# Side-chain changes in a minibinder against a DUF4489 domain-containing protein

The starting design was a helical minibinder of 89 residues, modelled against a largely nonpolar patch of strands and loops on a DUF4489 domain-containing protein from Bacillota.

Target: MNSMSKCHDDHDGCRKEKDLCPTIIRCSTPGGVTLPPATVLGTAFPLTALTLNTSRLNNACVKLEFTSNLVAAVAFTGTVNFQVFKQCRGQATPVPVGPAFTFSLVALLTSQAFTFFVCDCGDTCCDECCTYSVIATVTSAVTVGTLSINNATLGAIATCGSSSCC

Starting design: NNPAKIHRGLLILLILFAKKRGLEKGYQEELDRLNREYEEAARRGDKKGMERVIEKYRRLIRRILKVLEKQGLEEFRAFFDWAKKVLAQ

Predicted starting complex, target first:
Amino acid sequence: MNSMSKCHDDHDGCRKEKDLCPTIIRCSTPGGVTLPPATVLGTAFPLTALTLNTSRLNNACVKLEFTSNLVAAVAFTGTVNFQVFKQCRGQATPVPVGPAFTFSLVALLTSQAFTFFVCDCGDTCCDECCTYSVIATVTSAVTVGTLSINNATLGAIATCGSSSCC
Amino acid sequence: NNPAKIHRGLLILLILFAKKRGLEKGYQEELDRLNREYEEAARRGDKKGMERVIEKYRRLIRRILKVLEKQGLEEFRAFFDWAKKVLAQ
């Protein structure tokens, strides 16, 4: 008899399979961009995207994790925001997911990982297929030097949300 | 407005470079002075005053570049070349 140590069943059936929520994992194809010198305020660079179908998840909750390598091969000064967007089938406009994440640098010869995550846990029970994307946008008045955003990758882990409102 | 920001950003990087080499000779104080002069001209709408400050930025850039290039820093040649392109505009 295999152990059912975490099994709690009001119907007194230890042999019943628990209802299982599938877990969906998706990773984007890595992207990248090099910001040219003198890139101006408001310039946007799509980095990477993935598509996720959560129709089989009850109260779907999606953790999105972004990672990249930010390289000032010679020198860079500027400020860049990274924002996750979501656009589901039938929606005309992408909407932001979570906050923008700010990268600001004044440096020579620097290479570093830049990673953040956001959660999209809400009314997604009617969603069929959504595209999550990450866009970098210059938020300083202008950049100086060159910044490369390399190996930009978005990962998604999706499962069912809490069955309890508490 | 972008020309001033480009020259300021370039000066910020050049002064950082000079600091790391022990070659900083009051450049930061001069940049701070020029920044204040630019902002005062901008508040007054004095376009000619703003242009004069941009020329002062350019002279400071030239002065720092001469000092840094004497150091023979081949690994930074691409950056110095880009700075010269900014001055050629």
């Amino acid at each position: 008899m295999n152990s059912m140590s975490k099994c709690h069943d009001d119907h007194d059936g230890c042999r019943k399979e628990k209802d299982l929520c599938p877990t969906i994992i998706r990773c984007s194809t890595p992207g990248g961009v090099t910001l040219p010198p003198a890139t101006v305020l408001g310039t946007a660079f799509p980095l990477t995207a993935l598509t996720l179908n959560t129709s089989r998840l009850n109260n779907a909750c999606v953790k999105l994790e972004f990672t990249s390598n930010l390289v000032a091969a010679v020198a860079f000064t500027g400020t860049v925001n990274f924002q996750v967007f979501k656009q589901c089938r039938g929606q005309a406009t992408p909407v932001p997911v979570g906050p923008a994440f700010t990268f600001s640098l004044v440096a020579l010869l620097t290479s570093q990982a830049f990673t953040f995550f956001v959660c999209d846990c809400g009314d997604t029970c009617c969603d069929e297929c959504c595209t999550y994307s990450v866009i970098a946008t210059v938020t300083s008045a202008v950049t100086v030097g060159t910044l490369s955003i390399n190996n930009a990758t978005l990962g998604a882990i999706a499962t069912c949300g809490s069955s309890s409102c508490c | 407005n972008n020309p001033a920001k480009i020259h300021r950003g370039l000066l910020i990087l050049l002064i950082l470079f000079a600091k790391k080499r022990g070659l900083e000779k009051g450049y930061q104080e001069e940049l701070d002075r020029l920044n204040r002069e630019y902002e005062e001209a901008a508040r007054r709408g004095d376009k000619k005053g703003m242009e004069r400050v941009i020329e002062k930025y350019r002279r400071l850039i030239r002065r720092i570049l001469k000092v840094l290039e004497k150091q023979g820093l081949e690994e930074f040649r691409a950056f110095f070349d880009w700075a010269k392109k900014v001055l050629a505009q």

Along binder helix 1, K5 lay against target A141 and I6 against V142. Binder L13 sat among target A75, F76, T77 and V144, while L16 covered V106, A107 and L108, and F17 also met L108. From a binder loop, F76 reached target L109. In helix 4, F79 rested on target V74 and A75, and W82 on P37 and V144.

All structures and shifts in binding were computed, not measured. Each mutant was made from the working design, the best one up to that point, and compared with it.

## 1. I to F at position 6

Binder I6, in helix 1, lay against target V142. With F there, the mutant was predicted to associate far less readily than the working design. No reliable bound arrangement emerged, and the rigid aromatic ring may have been too bulky for the space beside that target loop.

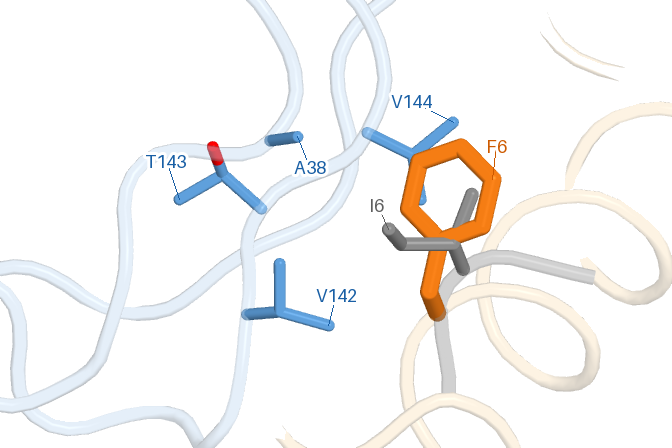
I to F at position 6 near target A38, V142, T143 and V144, with the old side chain gray, the new one orange and target residues blue. Dashes in these pictures mark polar contacts in a single prediction; only those that persist from model to model count as bonds in the text.

## 2. F to Y at position 79

Binder F79, in helix 4, rested on target V74 and A75. For the binder carrying Y, predicted association was strongly disfavored relative to the working design. Its placement was uncertain. Y adds only a hydroxyl, which was possibly costly to bury against nonpolar side chains.

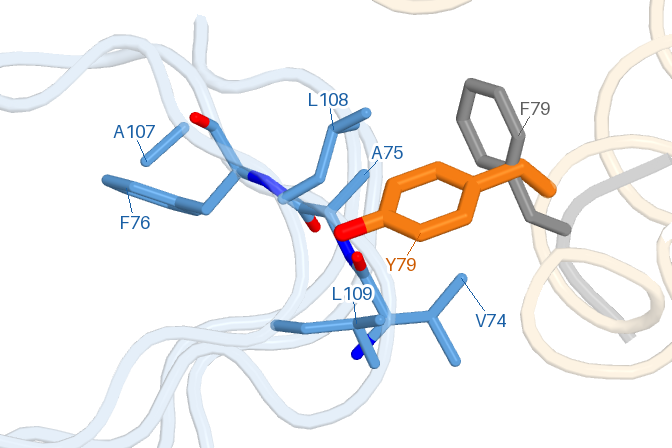
F to Y at position 79, overlaid on the earlier design's pose, near target V74, A75 and L108.

## 3. L to W at position 16

Binder L16 covered the target strand at V106, A107 and L108. With W in its place, modelled binding was far worse. The new contacts could not be established, but the large indole plausibly kept helix 1 from lying close to the strand.

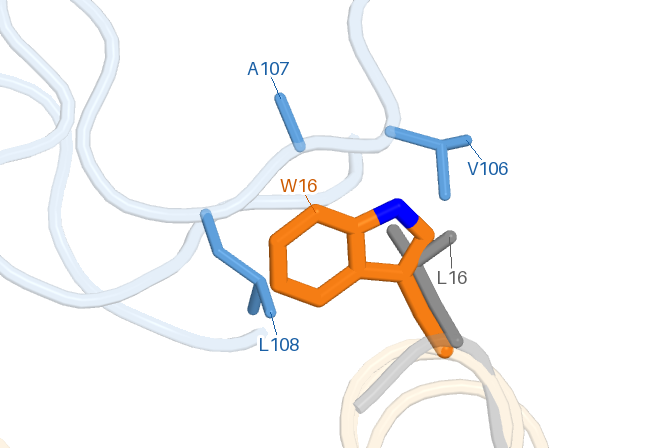
L to W at position 16, overlaid on the earlier design's pose, with target V106, A107 and L108.

## 4. F to V at position 79

This change replaced the binder ring that met target V74 and A75 with a short, branched side chain. The mutant was expected to bind far less strongly than the working design, and no dependable complex was obtained. Together with the Y mutant, this suggested that the position needed both reach and a nonpolar tip.

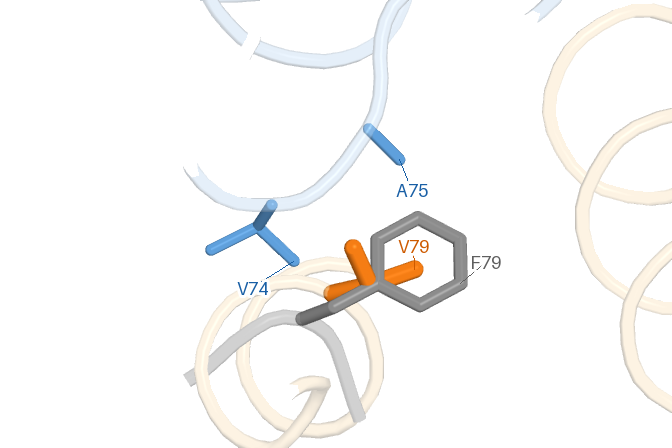
F to V at position 79, overlaid on the earlier design's pose, with target V74 and A75.

## 5. W to F at position 82

Binder W82, in helix 4, spanned target loop residues P37 and V144. In the F mutant, the computed interaction was weaker than in the working design. The binding geometry was unresolved, although the smaller ring may have bridged the two loops less fully.

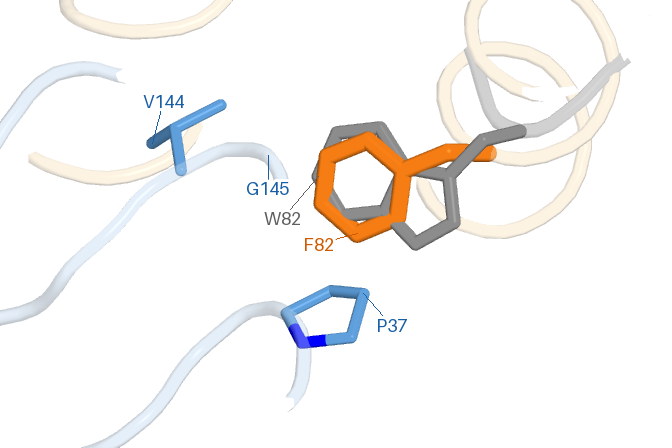
W to F at position 82 beside target P37, V144 and G145.

## 6. L to V at position 13

Binder L13 sat among target A75, F76, T77 and V144. Judged against the working design, the V mutant's predicted hold was far looser, and it could not be placed reliably. V is shorter and less suited to helices, so it probably left this central site underfilled and may have destabilized helix 1.

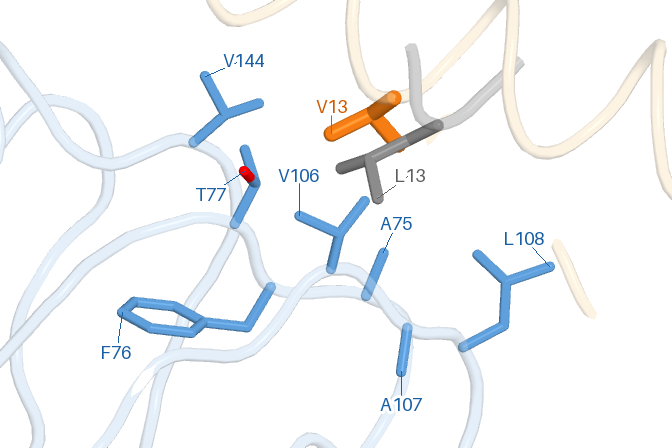
L to V at position 13 among target A75, F76, T77 and V144.

## 7. N to L at position 2

Binder N2, at the start of helix 1, only grazed target V40, A141 and V142. The L mutant was predicted to associate far more readily and became the working design. L2 settled against target V40 and V142. Replacing a polar amide with a hydrocarbon side chain likely buried these valines and extended the interface to the end of the helix.

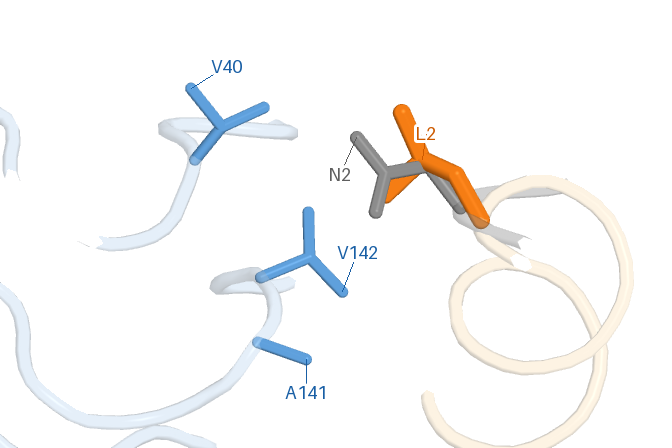
N to L at position 2 beside target V40, A141 and V142.

## 8. K to E at position 5 and L to I at position 10

Binder K5 lay against target A141, while L10 made marginal contact with target V144. For the binder carrying both changes, modelled association was favored over the working design, and both were carried forward.

E5 and I10 kept their predecessors' contacts. In helix 4, however, binder F79 left target V74 and A75 for V144, and binder W82 gained target A38. A small resettling of the binder may explain the gain, which could not be assigned to either change alone.

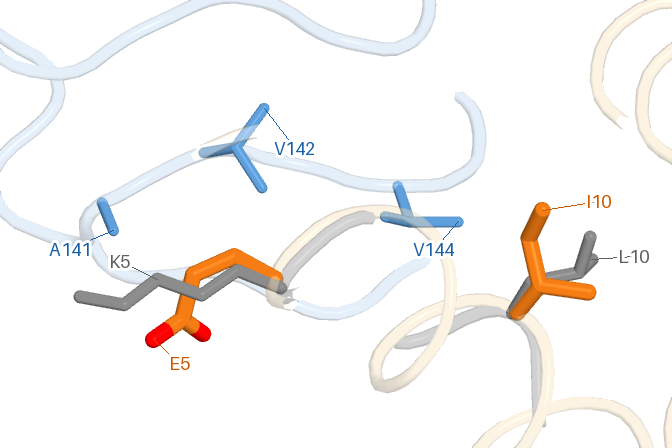
K to E at position 5 and L to I at position 10, with target A141, V142 and V144.

## 9. I to L at position 6

Binder I6 still contacted target V142. With L there, predicted binding was essentially unaffected, and I6 was retained. L6 met the same valine, suggesting that this site accepted different branching in an aliphatic side chain of equal size, despite its poor tolerance of F.

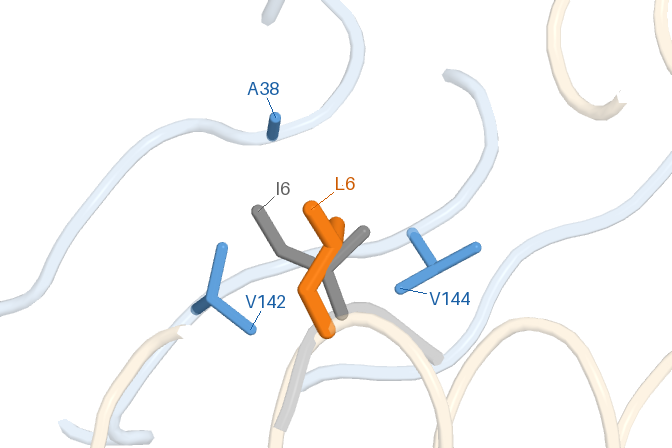
I to L at position 6 near target A38, V142 and V144.

## 10. I to M at position 6 and L to R at position 13

Binder I6 met target V142, and L13 occupied the site formed by target A75, F76, T77 and V144. The double mutant was expected to bind far less strongly than the working design. It yielded no trustworthy bound structure. Burying the charge of R13 was a likely penalty, though a contribution from M6 could not be excluded.

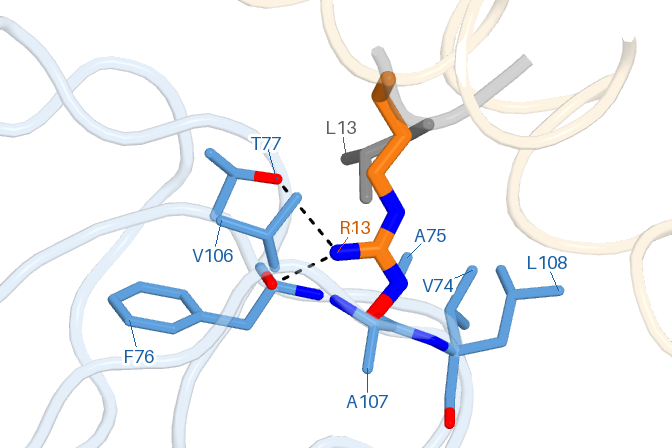
L to R at position 13 near target A75, F76, T77 and V106.

## 11. F to M at position 17

Binder F17, in helix 1, leaned on target strand residue L108. In the M mutant, the computed interaction was stronger, and the change joined the working design. M17 kept that contact, and binder F76 now also reached target L108. The slimmer, flexible side chain may have left room for the binder loop to close in.

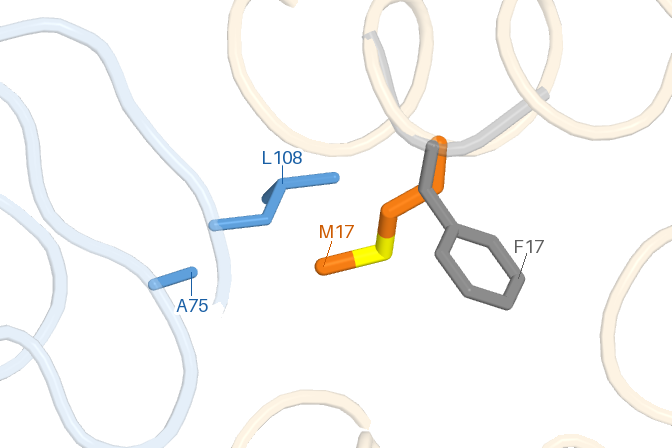
F to M at position 17 with target A75 and L108.

## 12. G to W at position 9 and F to Q at position 79

Binder G9, in helix 1, lightly touched target T77 and V144, while F79 by now rested on target V144 and G145. Against the working design, the double mutant's predicted hold was far looser. Its contacts were undetermined. W9 may have crowded a close approach to the target, and Q79 removed a nonpolar ring, but their effects were not separated.

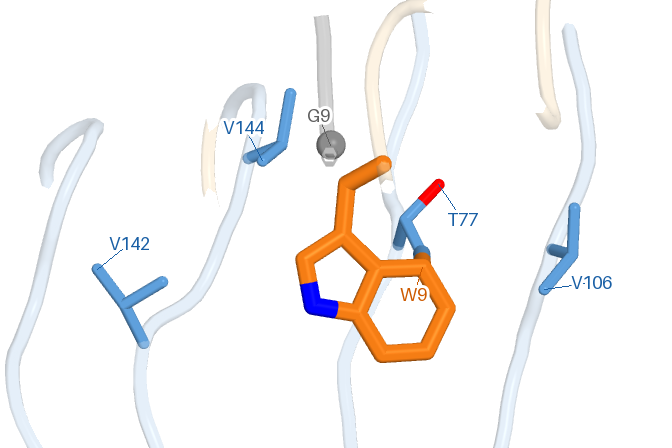
G to W at position 9 near target T77, V106, V142 and V144.

## 13. I to Q at position 10 and L to S at position 13

Binder I10 brushed target V144, whereas L13 pressed against target A75, F76, T77 and V144. This mutant was predicted to associate far less readily than the working design and had no well-defined placement. Small, polar S13 probably left the central site unfilled, in line with the V mutant at that position, although Q10 may also have mattered.

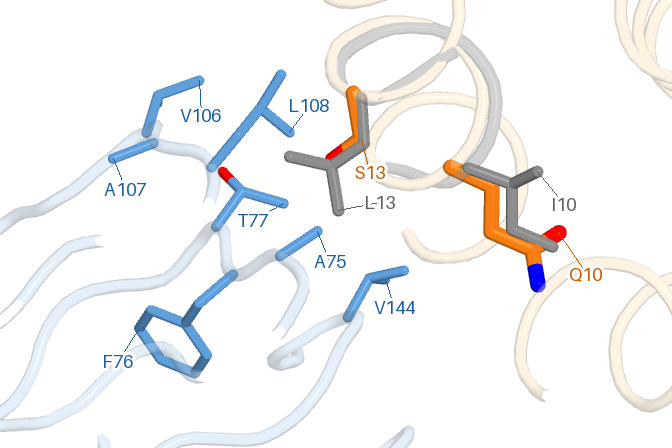
L to S at position 13 and I to Q at position 10, overlaid on the earlier design's pose, near target A75, F76, T77 and V144.

## 14. K to Q at position 20

Binder K20, farther along helix 1, only skimmed target L108. With Q, modelled association was on par with the working design, and K20 was kept. Q20 was similarly peripheral, which suggested that the charge mattered little. Binder F76 lost a contact with target V74 at no evident cost.

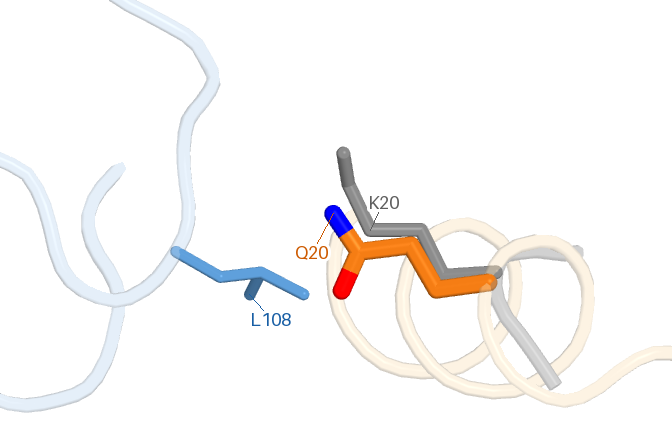
K to Q at position 20 beside target L108.

## 15. F to V at position 76

Binder loop residue F76 lay across target V74, L108 and L109. With V there, predicted binding was worse. V76 held only target V74, although binder F79 regained target A75. The short side chain apparently could not reach the target leucines, and the added contact did not seem to compensate.

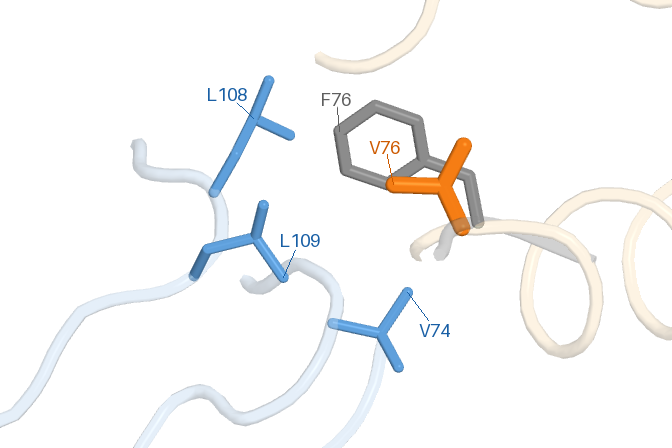
F to V at binder position 76 with target V74, L108 and L109.

## 16. E to W at position 5 and L to Y at position 16

Binder E5 met target A141, and L16 covered target V106, A107 and L108. The double mutant was expected to bind far less strongly than the working design.

W5 still met target A141. Y16 kept target V106 and L108 but lost A107, and binder I12 gained V106. A poorly fitting ring at position 16 would agree with the earlier W mutant there, but the change at position 5 could also have contributed.

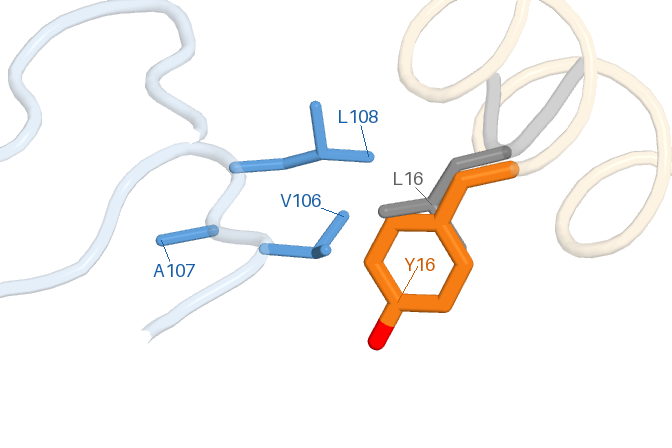
L to Y at position 16 with target V106, A107 and L108.

## The final design and what the target favored

The best design was mutant 11, predicted to bind far better than the starting design and modelled with a confident interface. It carried N to L at position 2, K to E at position 5, L to I at position 10 and F to M at position 17. Its loop residue E75 also lay against target L109.

Final design: NLPAEIHRGILILLILMAKKRGLEKGYQEELDRLNREYEEAARRGDKKGMERVIEKYRRLIRRILKVLEKQGLEEFRAFFDWAKKVLAQ

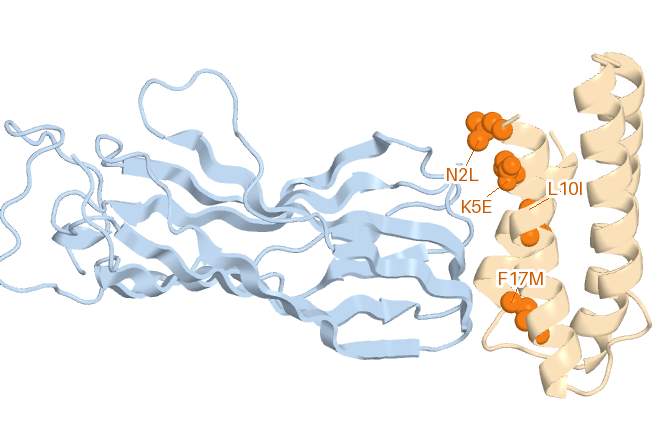
The whole final complex, with the target pale blue, the binder pale orange and side chains that differ from the start as orange spheres.

The predictions favored a nonpolar binder face closely matched in size to the target's alanines, valines and leucines. Along helix 1, this meant medium-sized, nonaromatic side chains: L2 against target V40 and V142, I or L at position 6, L13 between target A75 to T77 and V144, L16 across target V106 to L108, and M17 beside target L108. E5 and I10 were supported only as a pair, and peripheral position 20 accepted K or Q.

In the binder loop and helix 4, the predictions favored large aromatic residues: F76 over target V74, L108 and L109, F79 on target V144 and G145, and W82 across target P37, A38 and V144. They disfavored rings at positions 6 and 16, smaller side chains at 13, 76, 79 and 82, and an added hydroxyl at 79. Polar or charged residues at 13 and bulk at 9 also appeared unfavorable, though that evidence came only from paired changes.